Target, the ACB domain of human Golgi resident protein GCP60 (residues unprefixed): LEELYGLALRFFKEKDGKAFHPTYEEKLKLVALHKQVLMGPYNPDTCPEVGFFDVLGNDRRREWAALGNMSKEDAMVEFVKLLNRCCHLFST

Starting antibody Fv (heavy chain H:, light chain L:, each numbered sequentially): VH: QVQLVQSGAEVKKPGASVKVSCKAFGYTFTDYGMHWVRQAPGQGLEWVGWIHPFSGETRYAQKFQGRVTMTRDTSISTAYMELSRLRSDDTAVYYCARQELSSYGYLDSWGQGTMVTVSS VL: DIQMTQSPSSVSASVGDRVTIACQASQYVKNYLNWYQQRPGKAPQLLIYAASRLYSGVPSRFSGSGSGTDFTLTINSLQPEDFATYYCQQLYSDTATFGGGTKLEIK

This is the structural model for those sequences.
Amino acid sequence: LEELYGLALRFFKEKDGKAFHPTYEEKLKLVALHKQVLMGPYNPDTCPEVGFFDVLGNDRRREWAALGNMSKEDAMVEFVKLLNRCCHLFST
Amino acid sequence: QVQLVQSGAEVKKPGASVKVSCKAFGYTFTDYGMHWVRQAPGQGLEWVGWIHPFSGETRYAQKFQGRVTMTRDTSISTAYMELSRLRSDDTAVYYCARQELSSYGYLDSWGQGTMVTVSS
Amino acid sequence: DIQMTQSPSSVSASVGDRVTIACQASQYVKNYLNWYQQRPGKAPQLLIYAASRLYSGVPSRFSGSGSGTDFTLTINSLQPEDFATYYCQQLYSDTATFGGGTKLEIK
Repeated sequence: LEELYGLALRFFKEKDGKAFHPTYEEKLKLVALHKQVLMGPYNPDTCPEVGFFDVLGNDRRREWAALGNMSKEDAMVEFVKLLNRCCHLFST
Repeated sequence: QVQLVQSGAEVKKPGASVKVSCKAFGYTFTDYGMHWVRQAPGQGLEWVGWIHPFSGETRYAQKFQGRVTMTRDTSISTAYMELSRLRSDDTAVYYCARQELSSYGYLDSWGQGTMVTVSS
Repeated sequence: DIQMTQSPSSVSASVGDRVTIACQASQYVKNYLNWYQQRPGKAPQLLIYAASRLYSGVPSRFSGSGSGTDFTLTINSLQPEDFATYYCQQLYSDTATFGGGTKLEIK
């Protein structure tokens, strides 16, 4: 699982905006799942304040918070599943 | 190329209303916020308000609350600002400005400005 | 609304001089502070965002610093094209207020 997630994450980082064009919403979800893997669940008490007009920052925080207490392993699985839905090329 | 093209100059009498348009080119209109900023002759910049083009949510400076309405038509990528009960101190150039989607939110593209003159 | 106070309101300087412009917020704004340059008859142009980050294509003689409530814009080695009016703007609260501006004039 961790090895497959690592390949998926590398693909996302290297191909986004080039051969891989997720929608804004798909990208938000991929970033949120990566954040859950890296940092665990969103915690409003420890996360930096985001300014009102920081639209991307607020959207990312909202998507991360929406994952709730999803485990690291489940977030890895969901990341790979979403990437596969967005780009058939990755699965081959 | 990103471009914001505003409607032409307006001359109004006190008590009237004005509606300024701002048509967006070169980007996905609903992915960026739109701000309205005015500048009276010889004066500084004054923030009027903001609209989220996708949701239609608005925020207005306290000074304009109750007199300004910001709307948009996403089918033609156009934002609007309407200011009512005009008075002579509303004479200004009105700019639309695009809010870049980033961690910080900054105004990276501005329209050419629309002169609104209110005279009796 | 958060009040933004710029000082000085105007400054006279010569080409090659170093100029510093101050901006103070009435409330905490973290680093959500932008600087704009406006030449006569033109729309404003972004110089600095996030208090200290240079916008793409802006000369490195411009720099910004500060956090919280106190911010500065510094212009090193003034050039003829730098004579303009400069504005700070906060984007922390739900009203994105501007400072009153600082006019930079040739001595």

All structures and effects on binding were predicted computationally, not measured.

Trial 1 made H:Q99→V in CDR-H3, where the glutamine packed against target F53 and hydrogen-bonded to its backbone. The edit brought no appreciable shift in predicted binding, so the starting design remained the parent. Valine made no lasting contact and some surrounding packing was lost, but a new backbone hydrogen bond between H:G105 and F53 may have compensated.

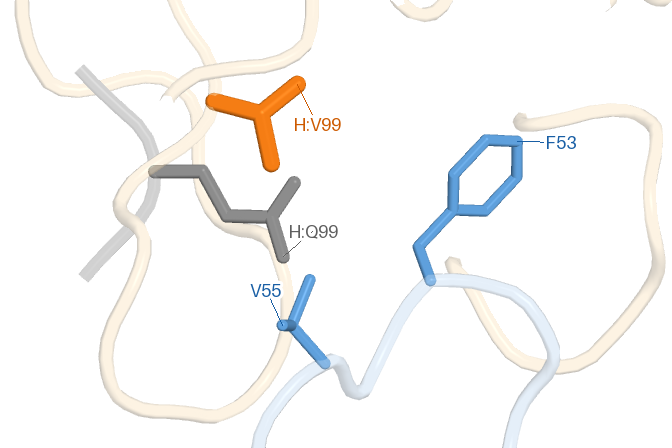
H:Q99→V beside F53 and V55, with the old side chain gray, the new one orange and target residues blue. Here and below, any dashes link polar atoms that lie close in one sampled model; the text goes by what most predictions agree on, which may be fewer bonds.

Trial 2, L:Y32→T, replaced a CDR-L1 tyrosine that lay against V50, G51 and D54 and hydrogen-bonded to D54 and the G51 backbone. Introducing it decreased predicted affinity, and it was dropped. No reliable pose emerged; threonine was probably too short to reproduce these contacts.

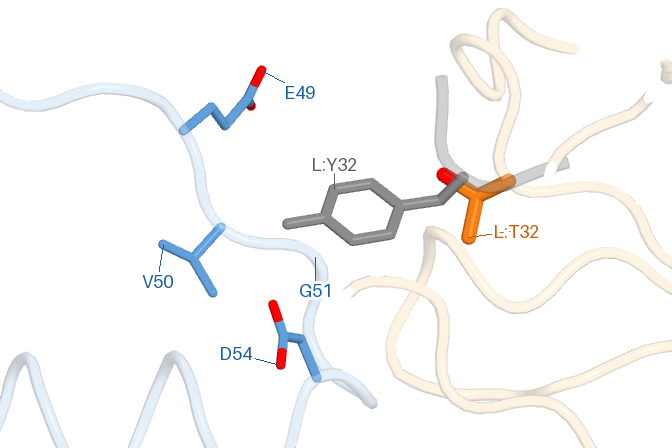
L:Y32→T with target E49, V50, G51 and D54.

Trial 3 combined H:W50→Y + H:H52→F + L:D94→F. In CDR-H2, the tryptophan contacted F52 and F53 and the histidine grazed V55; the CDR-L3 aspartate met F52. On this prediction, binding would be weaker, so the parent stayed. The complex was too uncertain to single out a cause.

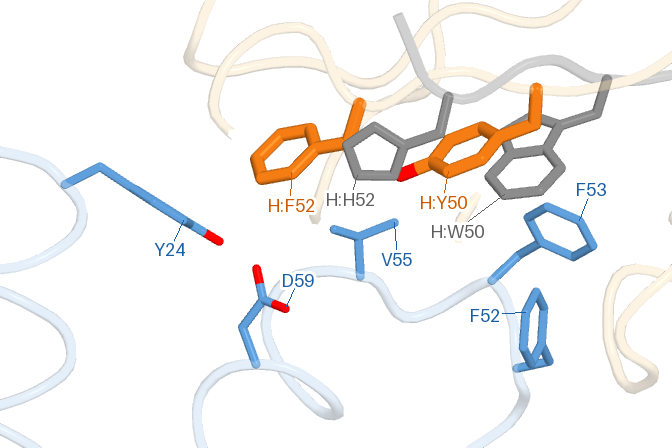
H:W50→Y + H:H52→F near target F52, F53 and V55.

Trial 4 made H:Q99→Y + L:D94→Y + L:T95→L. The glutamine bonded to the F53 backbone, the aspartate touched F52 and the threonine brushed F53. Predicted binding declined, and the set was discarded. Larger side chains might have crowded the two phenylalanines, though no dependable structure showed this.

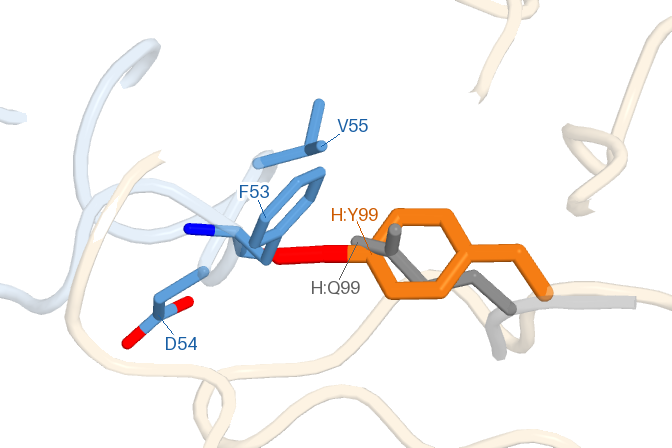
H:Q99→Y with target F53, D54 and V55.

Trial 5, L:D94→S, shortened and neutralized the side chain resting on F52. It left computed affinity essentially unchanged and was not kept. Serine still met F52, suggesting that the charge was dispensable, while L:K30 lost its hydrogen bond to the E49 backbone.

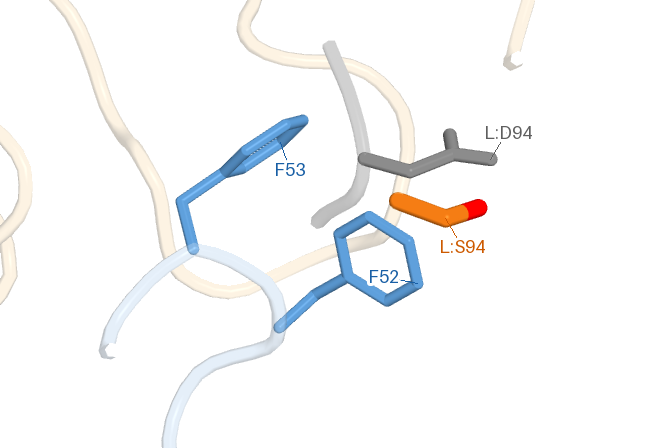
L:D94→S beside target F52 and F53.

Trial 6, L:Y32→N, returned to the tyrosine spanning V50, G51 and D54. As modelled, the edit weakened binding, and tyrosine stayed. The pose was unresolved. Asparagine can form hydrogen bonds, but presumably lacked the ring's reach and packing surface.

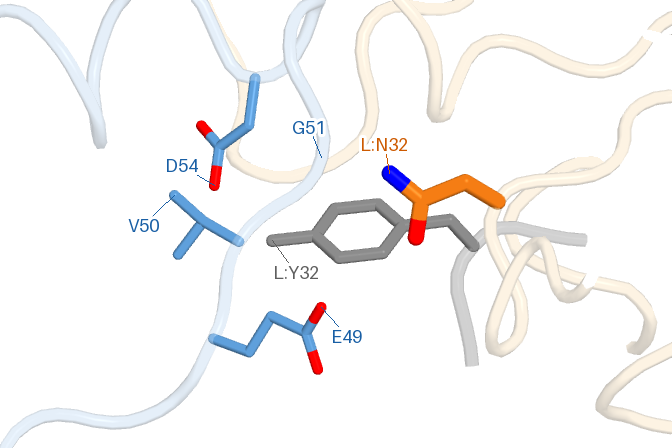
L:Y32→N with target E49, V50, G51 and D54.

Trial 7 joined H:Q99→I + H:S102→M + L:Y28→N. The glutamine engaged F53, whereas the CDR-H3 serine only skimmed D54, V55 and L56, and the CDR-L1 tyrosine E49. The result was a decline in predicted binding, and the parent stood. Without a trustworthy pose, the cause remained open.

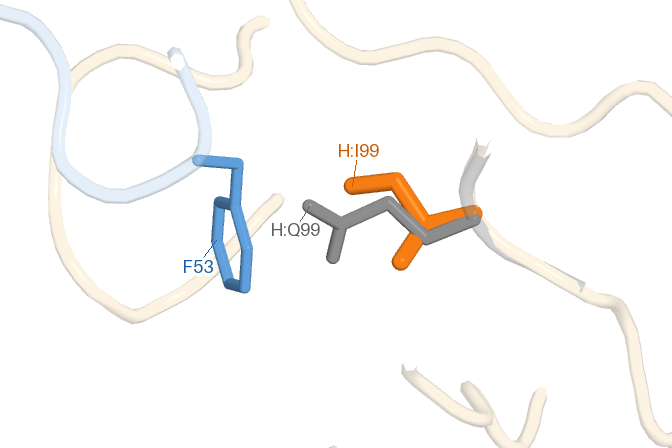
H:Q99→I near target F53, with the old binder superimposed on the new pose.

Trial 8 made L:Y92→L in CDR-L3, where tyrosine hydrogen-bonded to E49, lay on G51 and paired backbones with F52. Introducing it slightly increased predicted affinity, and this design became the parent. Leucine packed against E49 and kept the backbone bond, while H:L101 stopped packing against V55. The hydroxyl thus seemed unnecessary, although the contacts did not explain the gain.

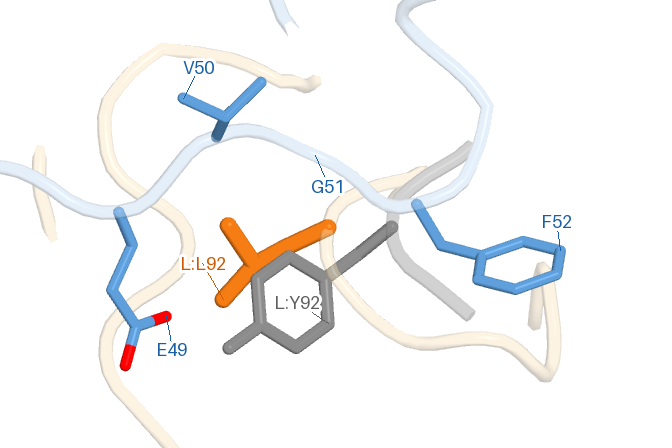
L:Y92→L with target E49, V50, G51 and F52.

Trial 9, L:K30→N, replaced the CDR-L1 lysine bonded to the E49 backbone. On this prediction, binding would be little different, so lysine stayed. Asparagine hardly reached E49 and H:S103 lost its packing against L56, perhaps offset by H:L101 regaining V55 and the H:Y104 backbone bonding to D54.

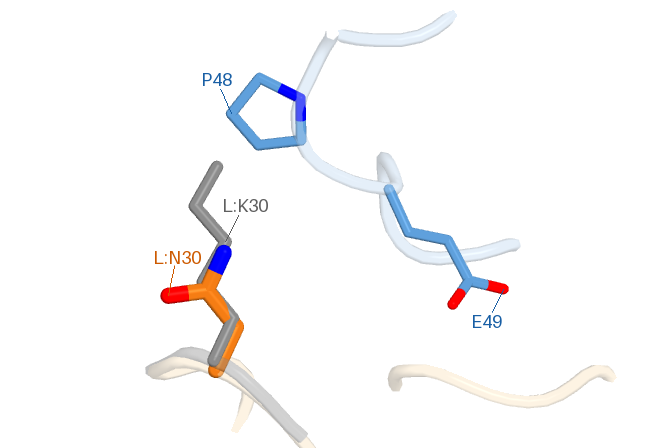
L:K30→N beside target P48 and E49.

Trial 10 made H:S102→R + L:L92→F + L:D94→P. The serine grazed V55, the leucine met E49 and the F52 backbone, and the aspartate touched F52. No clear shift in predicted binding followed, and none was retained. Arginine lay against Y24 and formed a salt bridge with E25, phenylalanine added G51, and proline preserved the F52 contact. Elsewhere, H:L101 gained V55, H:G105 bonded to F53 and H:S103 lost L56. Why the added contacts brought no benefit was unclear.

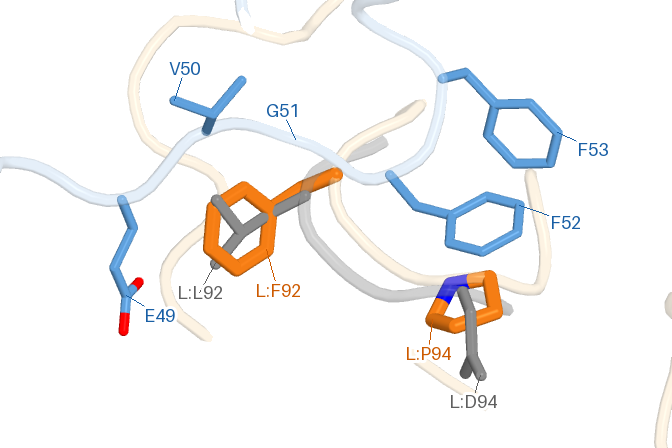
L:L92→F + L:D94→P along target E49 to F53.

Trial 11, H:H35→W + H:W50→F + L:L91→I, altered residues surrounding F53 from CDR-H1, CDR-H2 and CDR-L3. Introducing them sharply decreased predicted affinity, and they were rejected. The binder could not be placed reliably; together, the edits plausibly distorted the pocket for F53.

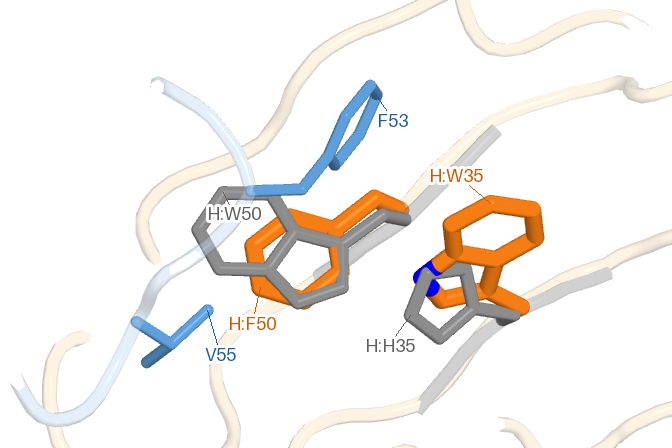
H:H35→W + H:W50→F near target F53 and V55, with the old binder superimposed on the new pose.

Trial 12 made L:D94→P alone, at the aspartate touching F52. As modelled, binding was weaker, and the parent stayed. No clear pose was obtained. Since proline restricts the backbone, its tolerance in trial 10 may have depended on the accompanying edits.

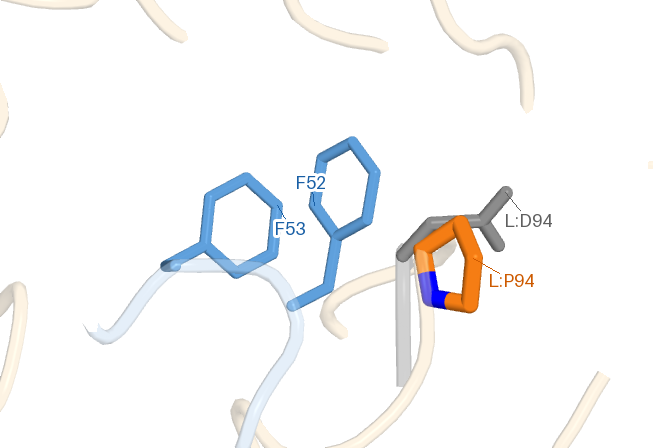
L:D94→P beside target F52 and F53.

Trial 13 combined H:S103→G + L:L92→F + L:A96→S, at CDR3 residues packed against L56, E49 and F53, respectively. The set gave a slight improvement in predicted binding and became the parent. Glycine formed a backbone hydrogen bond with V55, phenylalanine covered E49 and G51 while keeping the F52 bond, and serine only brushed F53. Glycine's flexibility or the broader ring may have helped, but neither was isolated.

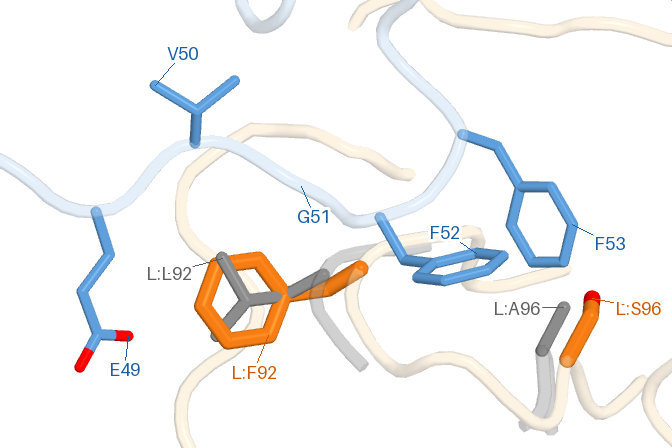
L:L92→F + L:A96→S along target E49 to F53.

Trial 14 made H:S102→R + H:G105→V + L:D94→P. The serine had no persistent contact, the glycine skimmed F53 and the aspartate met F52. Introducing the set increased computed affinity, and it was carried forward. Arginine reached Y24, valine packed against F53 and D54, and proline held F52, although H:Q99 lost its F53 packing and H:G103 its V55 bond. The new CDR-H3 packing may have outweighed those losses, but no single edit could be credited.

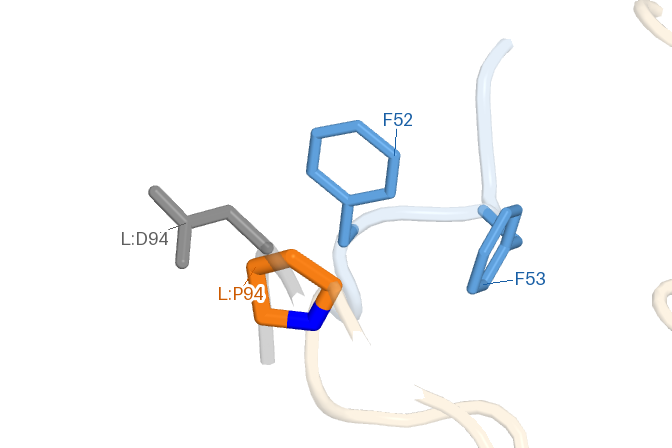
L:D94→P with target F52 and F53.

Trial 15, H:L101→V + L:K30→H + L:L91→V, changed residues contacting V55, the E49 backbone and F53, respectively. On this prediction, binding would be weaker, so the set was dropped. H:V101 still met V55, but histidine touched E49 without a hydrogen bond and L:V91 scarcely reached F53. The lost bond or a looser pocket could have been responsible.

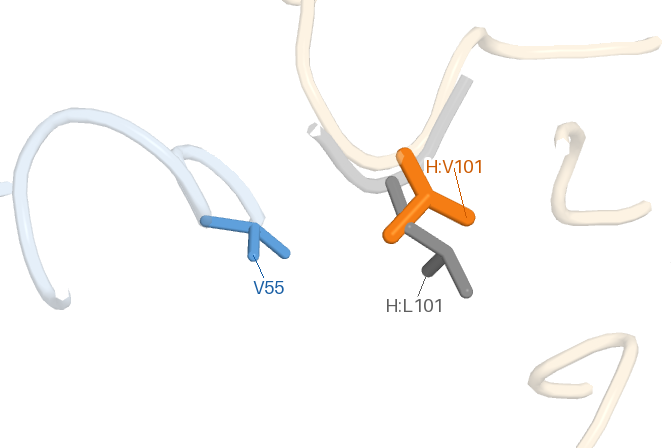
H:L101→V beside target V55.

Trial 16 made H:L101→M + L:Y32→Q + L:P94→M. The leucine rested on V55, the tyrosine on V50, G51 and D54, and the proline on F52. A steep decline in predicted binding followed, and the parent stood. The pose was uncertain; given trials 2 and 6, removing the tyrosine probably contributed.

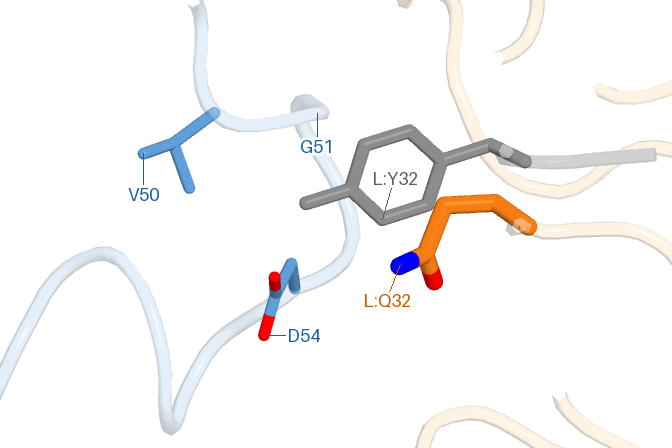
L:Y32→Q with target V50, G51 and D54.

Trial 17, H:G33→A + H:H52→N + L:R53→S, involved CDR-H1, CDR-H2 and CDR-L2 residues without stable target contacts. It left predicted affinity about the same and was not adopted. The replacements made no stable contacts either, which likely explained the indifference.

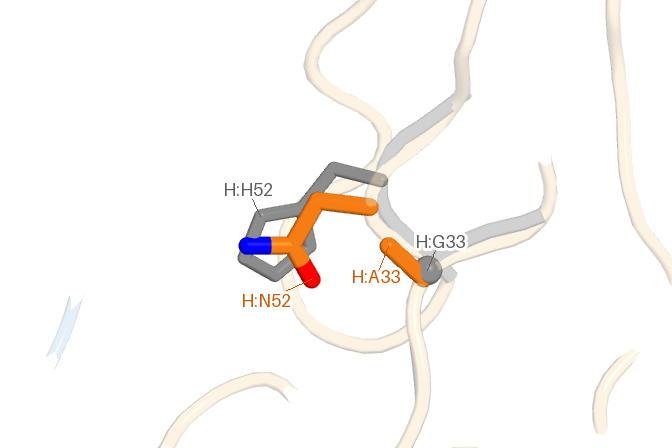
H:G33→A + H:H52→N, with no target residue near enough to draw.

Trial 18, H:Y106→K, replaced a CDR-H3 tyrosine with no consistent target contact. As modelled, binding was hardly different, and tyrosine stayed. Lysine did not engage the target either. H:L101 gained a backbone bond with L56 and H:R102 a salt bridge with E25, without evident benefit.

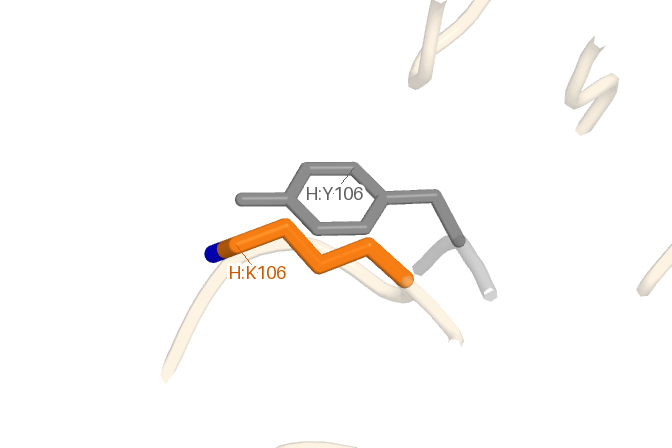
H:Y106→K, with no target residue near enough to draw.

Trial 19 repeated L:K30→N on the current parent, whose lysine still bonded to the E49 backbone. The edit improved predicted binding and was kept. Unlike in trial 9, asparagine maintained that bond. The intervening edits may have positioned the shorter side chain better, though a preserved bond alone did not explain the gain.

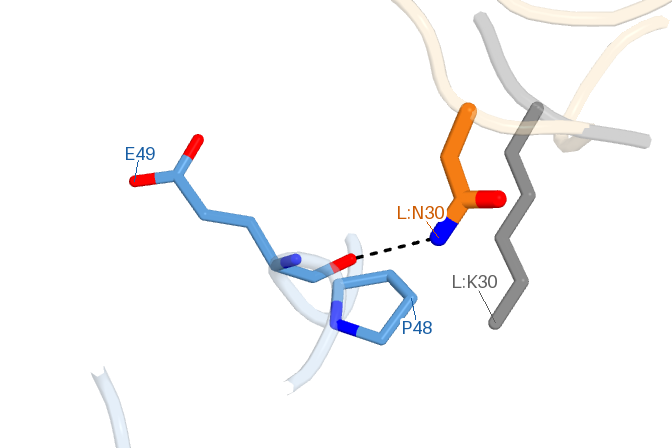
L:K30→N with target P48 and E49.

The best design carried H:S102→R + H:S103→G + H:G105→V + L:K30→N + L:Y92→F + L:D94→P + L:A96→S. It was predicted to bind far better than the start, with moderate confidence in the modelled interface.

Its sequence: VH: QVQLVQSGAEVKKPGASVKVSCKAFGYTFTDYGMHWVRQAPGQGLEWVGWIHPFSGETRYAQKFQGRVTMTRDTSISTAYMELSRLRSDDTAVYYCARQELRGYVYLDSWGQGTMVTVSS VL: DIQMTQSPSSVSASVGDRVTIACQASQYVNNYLNWYQQRPGKAPQLLIYAASRLYSGVPSRFSGSGSGTDFTLTINSLQPEDFATYYCQQLFSPTSTFGGGTKLEIK

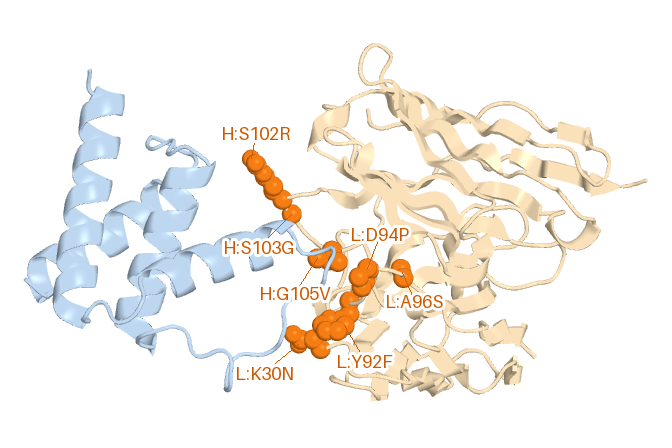
The whole final complex, with the target pale blue, the binder pale orange and side chains differing from the start as orange spheres.

Overall, the predictions favored a binder that gripped the target loop from E49 to D54. Aromatic and aliphatic side chains at H:H35, H:W47, H:W50, H:V105 and L:L91 enclosed F53, while H:W50, H:R59 and L:P94 met F52. Hydrogen bonds from H:Q99, L:N30, L:Y32 and the L:F92 backbone secured the loop's main chain. Tyrosine was preferred at L:32, a hydrophobic residue suited L:92, and H:L101 and H:R102 extended the packing to V55 and Y24.

Asparagine at L:30 was favored only in the later background, and H:R102, H:G103, H:V105, L:P94 and L:S96 only within combinations. The predictions argued against smaller polar residues at L:32, reshaping several walls of the F53 pocket at once, and adding several bulky residues around F52 and F53. Edits away from the contact surface offered no predicted gain.